# Designing a nanobody against a DUF2251 protein

The target is a DUF2251 domain-containing protein from Undibacterium.

Target sequence: MNEPLFLTEYHATSHRNVVVVDEGSSVWCYLTEPNGDNPIADCWLLNTIEAPENLDDFGSSESAPPATRRYVSDAAKRALPSEESIKFLWSKDGESVAVYIGQELLGFIAHNIPRGFSTNLREEGPFGSPLDRELFSMLFM

Starting nanobody, numbered sequentially along the chain: QVQLVESGGALVQPGGSLRLSCAASGFIVSSAIQRWYRQAPGKEREWVAGMSSDGDGKSYEDSVKGRFTISRDDARNTVYLQMNSLKPEDTAVYYCNVKNIKSYWGQGTQVTVSS

All structures here are modelled, and the changes in binding are computed estimates that no experiment has tested.

## The CDR3 edge and CDR1

Problem: How does the starting design respond to p.Tyr104Phe, which removes a hydroxyl in CDR3?

Solution: Predicted affinity is essentially unchanged, and the starting design remains the running best. Both rings rest against Glu62 in a target loop, which suggests that the ring supplies the contact and the hydroxyl adds little.

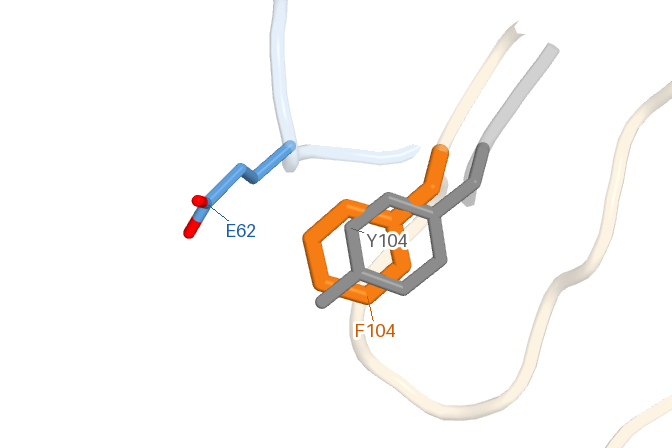
Mutation p.Tyr104Phe beside target Glu62, with the old side chain in gray, the new one in orange and the target in blue. In every panel, a dashed line is a polar contact in that particular model; the text goes by what most predictions agree on, which may be fewer bonds.

Problem: What follows when p.Ser31Gly removes a side chain from CDR1?

Solution: Predicted affinity is much lower. Ser31 only grazes target Asn38 and Pro39, yet the glycine candidate cannot be placed reliably on the target. Such light contacts do not explain the loss, though glycine's flexibility may unsettle the loop.

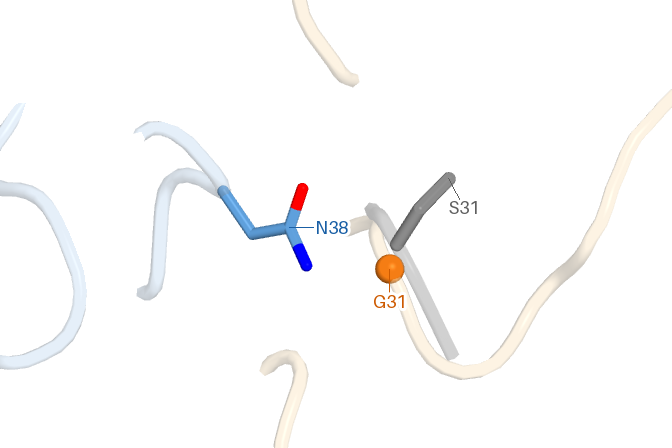
Mutation p.Ser31Gly near target Asn38, overlaid on the earlier design's pose.

Problem: What does a negative charge do one position earlier, with p.Ser30Glu?

Solution: This candidate has lower predicted affinity. Ser30 sits at the fringe of the interface, just reaching target Asn38, and with glutamate the modelled binding position becomes uncertain. The contacts do not show whether length or charge is responsible.

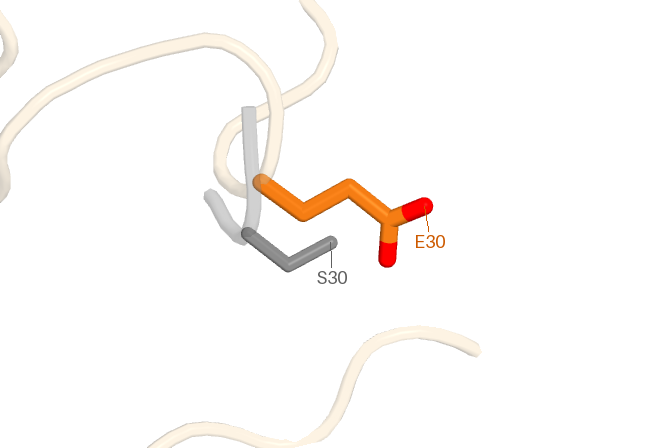
Mutation p.Ser30Glu, with no target residue close enough to be drawn.

## CDR2 and neighbouring CDR1

Problem: In CDR2, p.Ser53Asn replaces a hydroxyl with a larger amide. What happens?

Solution: The result is far lower predicted affinity. Ser53 hydrogen bonds to the backbone of target Pro39, whereas asparagine yields no dependable complex. A bond to the backbone requires a particular distance and angle, which the longer side chain may fail to meet.

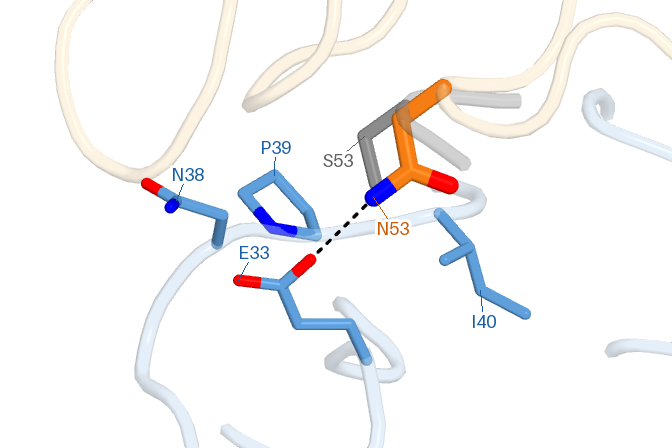
Mutation p.Ser53Asn among target Glu33, Asn38, Pro39 and Ile40.

Problem: How does the same exchange fare next door, as p.Ser52Asn?

Solution: Predicted affinity is again much lower. Ser52 lies against target Ile40, and the model finds no convincing placement for the mutant. A bulkier polar group is plausibly hard to accommodate beside that hydrophobic side chain.

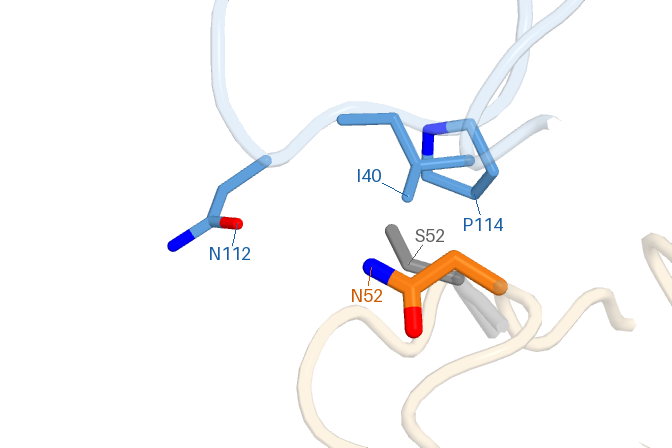
Mutation p.Ser52Asn with target Ile40, Asn112 and Pro114.

Problem: What comes of adding a small side chain to CDR2 through p.Gly57Ser?

Solution: Much lower predicted affinity leaves the starting design in place. Gly57 brushes target Asn112 and Pro114, while the serine candidate has no well-defined binding mode. Glycine may permit a backbone shape or a close approach that serine hinders.

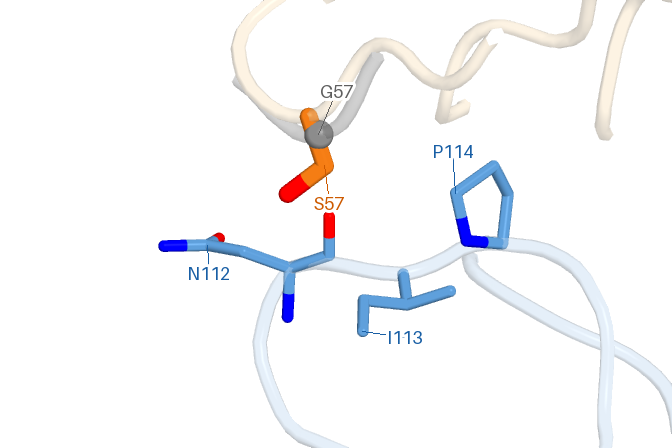
Mutation p.Gly57Ser near target Asn112, Ile113 and Pro114, overlaid on the earlier design's pose.

Problem: Further along CDR2, p.Ser59Ala removes a hydroxyl. How does this candidate compare?

Solution: Its predicted affinity is much higher, and it becomes the running best. Both residues contact target Pro114, but alanine's methyl group probably suits the nonpolar ring better, since burying an unpaired hydroxyl is costly. Elsewhere, binder Ser53 and the backbone of binder Asp54 gain hydrogen bonds to target Glu33. These may contribute, although the negative charges of Asp54 and Glu33 also come close together.

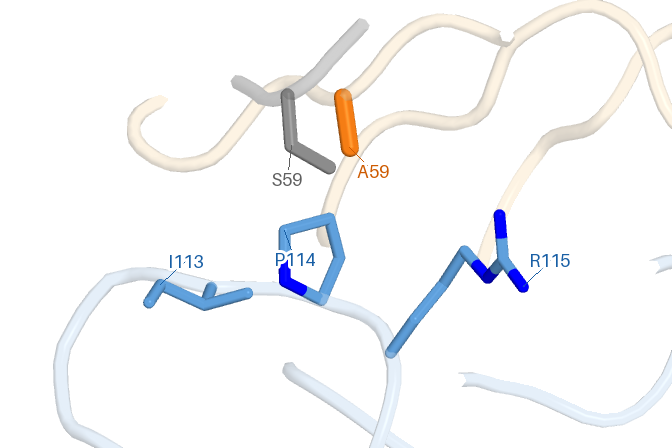
Mutation p.Ser59Ala beside target Ile113, Pro114 and Arg115.

Problem: With Ala59 carried forward, what does p.Ser30Ala do in CDR1?

Solution: Predicted affinity is far lower. Ser30 lightly touches target Glu33 and Asn38, and alanine keeps only the touch on Asn38. Binder Ser53 and Asp54 lose their hydrogen bonds to Glu33, while in the framework Tyr37 bonds to the backbone of target Pro126 and Glu44 meets target Arg70. This pattern suggests a shift of the whole binder. Since glutamate also fares poorly, serine may help position the loops despite its slight direct contact.

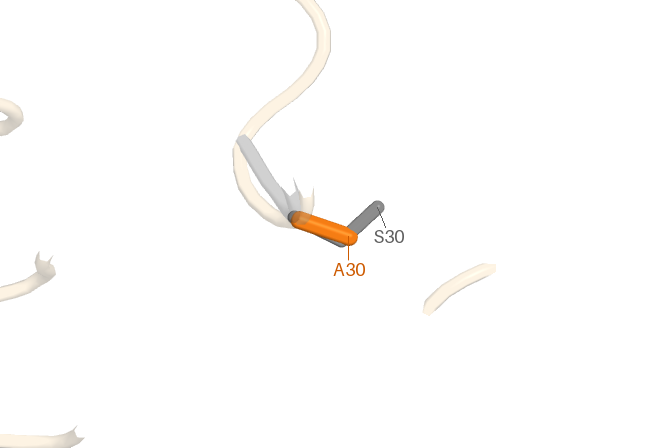
Mutation p.Ser30Ala, with no target residue within drawing distance.

Problem: What is the effect of placing an aromatic ring in CDR1 with p.Ala32Tyr?

Solution: The mutation gives much lower predicted affinity. Ala32 makes glancing contact with target Pro39, and no reliable arrangement emerges with tyrosine. The ring may crowd either the target or its own loop, so a light contact need not mean spare room.

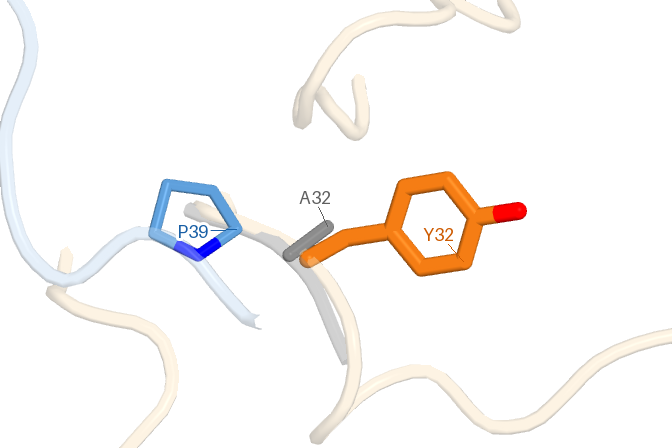
Mutation p.Ala32Tyr next to target Pro39.

## CDR3 and the other binding loops

Problem: How does p.Ser103His in CDR3 compare with the running best?

Solution: It is far lower in predicted affinity. Histidine preserves serine's backbone-to-backbone hydrogen bond with target Glu62 and adds contact with target Ala64. Across the interface, however, binder Ser53 and Asp54 lose their bonds to target Glu33. The local gain may come at the expense of the overall fit.

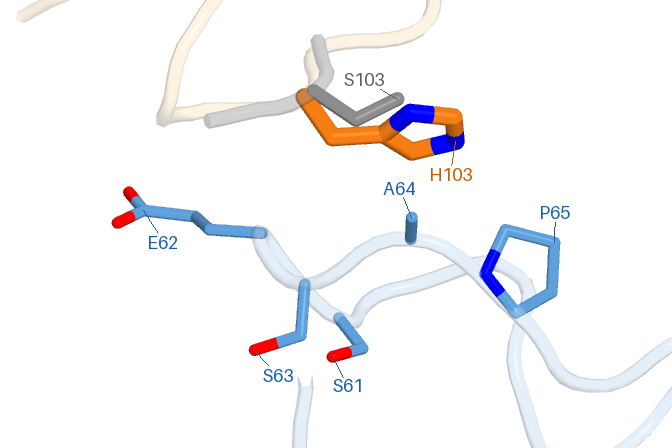
Mutation p.Ser103His along the target loop from Ser61 to Pro65.

Problem: In CDR3, p.Ile101Leu moves the branch of a hydrophobic side chain. What results?

Solution: Predicted affinity is about the same, so Ile101 stays. Isoleucine contacts target Phe6, Val21 and Tyr30, and leucine retains Phe6 and Tyr30. This hydrophobic patch seems to tolerate different shapes, with the Val21 contact dispensable.

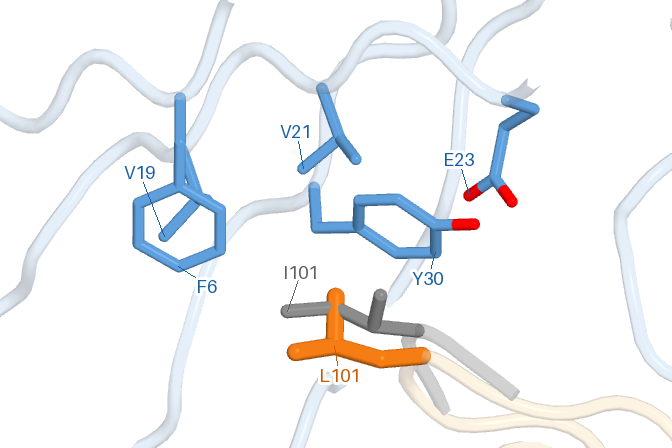
Mutation p.Ile101Leu among target Phe6, Val19, Val21, Glu23 and Tyr30.

Problem: What happens when p.Ser52Thr adds a methyl group in CDR2?

Solution: Lower predicted affinity follows. Threonine keeps the contact with target Ile40 and reaches target Pro114, and binder Lys99 gains a hydrogen bond to target Tyr30. But binder Ser53 loses its contact with target Asn38, its hydrogen bond to Glu33 and its backbone-to-backbone bond with Pro39. Together with the asparagine result, this suggests that position 52 has little room for extra bulk.

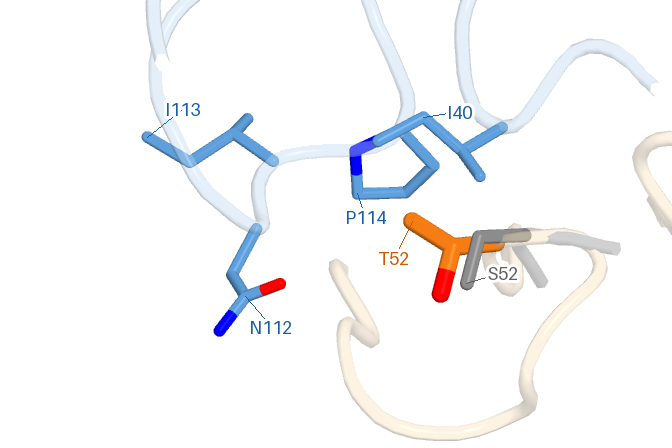
Mutation p.Ser52Thr with target Ile40, Asn112, Ile113 and Pro114.

Problem: A candidate combines p.Ala32Pro in CDR1 with p.Met51Leu and p.Asp54Glu in CDR2. How does it fare?

Solution: Predicted affinity is much lower. In the running best, Ala32 and Met51 skim target Pro39 and Pro114 respectively, while Asp54 lies against target Glu33 and bonds to it through the backbone. The mutant complex is too uncertain to interpret. Proline could distort CDR1, and glutamate keeps a negative charge that could repel Glu33, but no single mutation can be blamed.

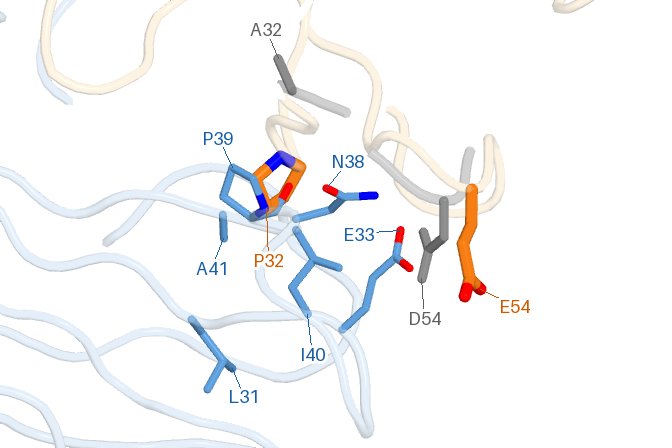
Mutations p.Asp54Glu and p.Ala32Pro near target Glu33, Asn38, Pro39 and Ile40, overlaid on the earlier design's pose.

Problem: What does a positive charge in CDR3 do, introduced by p.Ser103Lys?

Solution: This candidate's predicted affinity is far lower. Ser103 pairs its backbone with that of target Glu62, and the lysine version has no trustworthy placement. A nearby acid does not guarantee a salt bridge, and binder Lys102 already partners Glu62 in the starting design, so another lysine may have little to offer.

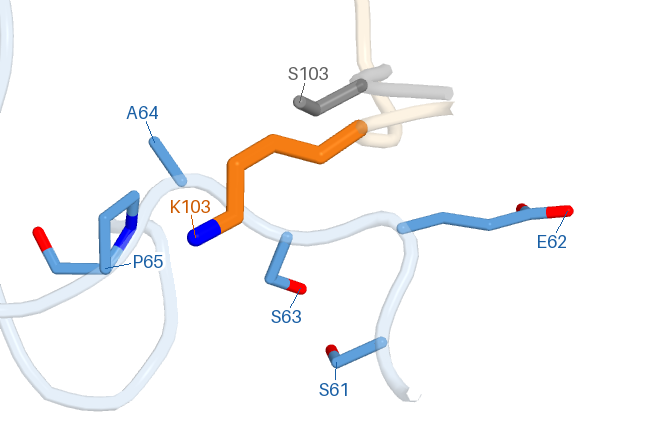
Mutation p.Ser103Lys beside target Ser61 to Pro65, overlaid on the earlier design's pose.

Problem: How does p.Gly57Ser behave now that CDR2 carries Ala59?

Solution: Once more, predicted affinity is much lower. Glycine's faint contacts with target Asn112 and Pro114 give way to an unresolved binding mode. The same result in both backgrounds strengthens the inference that this position needs glycine's small size or backbone freedom.

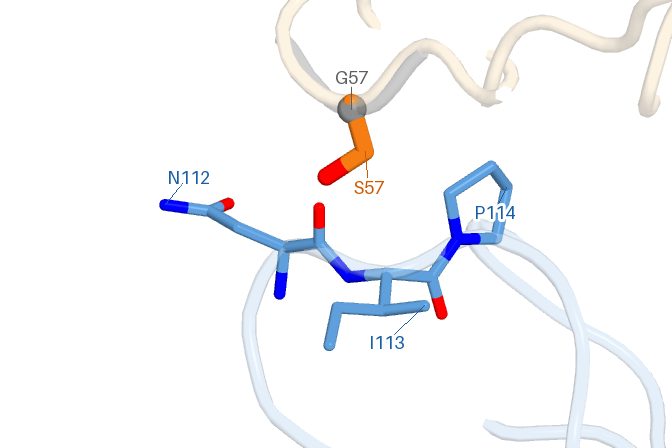
Mutation p.Gly57Ser superimposed on the earlier design's pose, with target Asn112, Ile113 and Pro114.

Problem: What follows when p.Ile101Phe makes this CDR3 position aromatic?

Solution: Predicted affinity is higher, and Phe101 joins Ala59 in the running best. The ring keeps the contact with target Tyr30 and trades target Phe6 and Val21 for Val19 and Pro39. Its broad face may cover the patch better than isoleucine or leucine does. Binder Tyr37 also gains contact with target Phe58, and binder Ser103 with target Glu62. Binder Ser53 loses the same interactions as in the Thr52 candidate, so their loss alone does not decide an outcome.

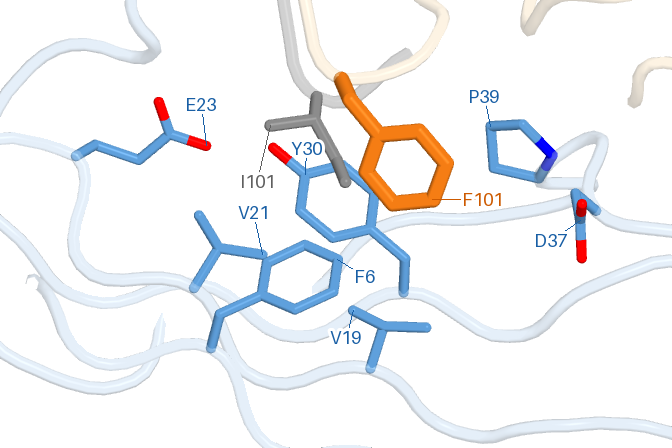
Mutation p.Ile101Phe amid target Phe6, Val19, Val21, Tyr30 and Pro39.

Problem: What is the joint effect of p.Lys58Ile in CDR2 with p.Lys99Asn and p.Ser103Tyr in CDR3?

Solution: The combination has higher predicted affinity, and all three mutations are carried forward. Position 58 remains in marginal contact with target Asn112 and Pro114. Asn99 replaces lysine's salt bridge to target Asp42 with a hydrogen bond, while still touching and hydrogen bonding to target Tyr30. Tyr103 keeps the backbone bond with target Glu62, and its packing moves from that residue to target Ser63, Ala64 and Pro65.

Elsewhere, binder Tyr37 leaves target Phe58 and bonds to the backbone of target Pro126, and binder Ser53 and Asp54 regain hydrogen bonds to target Glu33. Tyrosine's wider coverage of the loop may distinguish it from histidine and lysine, but none of these three mutations is tested alone, so the credit belongs to the set.

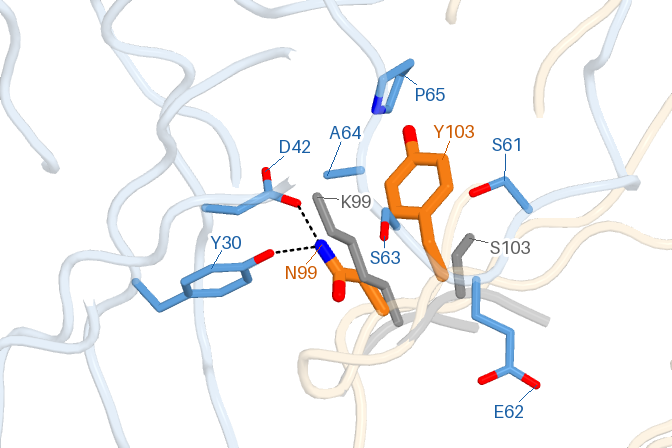
Mutations p.Lys99Asn and p.Ser103Tyr with target Tyr30, Asp42 and Ser61 to Pro65.

Problem: In CDR2, p.Asp54Tyr exchanges an acid for a neutral ring. What is the outcome?

Solution: Predicted affinity is lower, so Asp54 stays. Tyrosine removes the like-charge pairing with target Glu33 and rests against both Glu33 and target Pro34. However, the hydrogen bonds to Glu33 from its own backbone and from binder Ser53 disappear. Here those bonds seem to be worth more than relief from the repulsion.

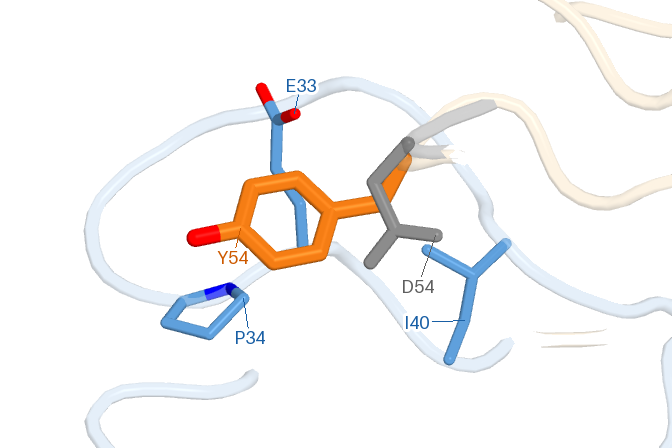
Mutation p.Asp54Tyr near target Glu33, Pro34 and Ile40.

## The whole interface

The best design overall carries p.Lys58Ile, p.Ser59Ala, p.Lys99Asn, p.Ile101Phe and p.Ser103Tyr. Its predicted affinity is much higher than that of the starting nanobody, and its interface is modelled with confidence.

Final sequence: QVQLVESGGALVQPGGSLRLSCAASGFIVSSAIQRWYRQAPGKEREWVAGMSSDGDGIAYEDSVKGRFTISRDDARNTVYLQMNSLKPEDTAVYYCNVNNFKYYWGQGTQVTVSS

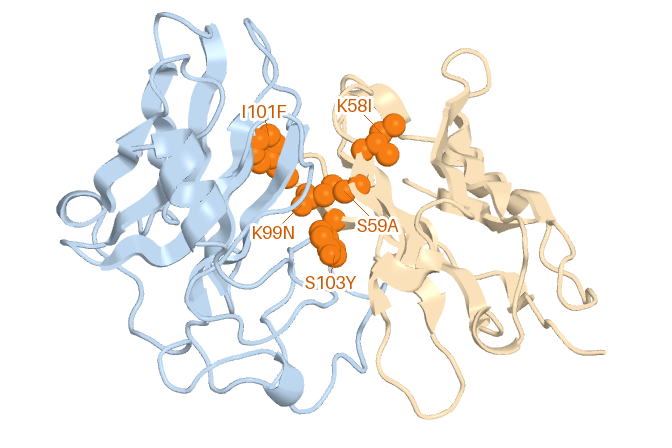
The final complex, with the target in pale blue, the binder in pale orange and side chains that differ from the start as orange spheres.

The predictions favor nonpolar side chains sized to the surface they meet: a small alanine at binder position 59 against target Pro114, and phenylalanine at 101 against target Val19, Tyr30 and Pro39. They also favor, as a set with Ile58, asparagine at 99 to bond with target Tyr30 and Asp42, and tyrosine at 103 to lie along target Ser63 to Pro65.

Several unmutated binder residues also carry the modelled interface. Ile33 covers target Pro39 to Asp42, while Arg35 and Lys102 form salt bridges with target Asp42 and Glu62 respectively. In the framework, Tyr37 meets target Pro126, Glu44 bonds to target Thr68, and Trp47 rests on target Arg115. At position 104, either tyrosine or phenylalanine serves against Glu62.

In CDR1 and CDR2, the predictions favor keeping serine at 30, 31, 52 and 53, alanine at 32, aspartate at 54 and glycine at 57. They argue against adding bulk at these positions, against histidine or lysine at 103, and against assuming that a residue with little direct contact is free to change.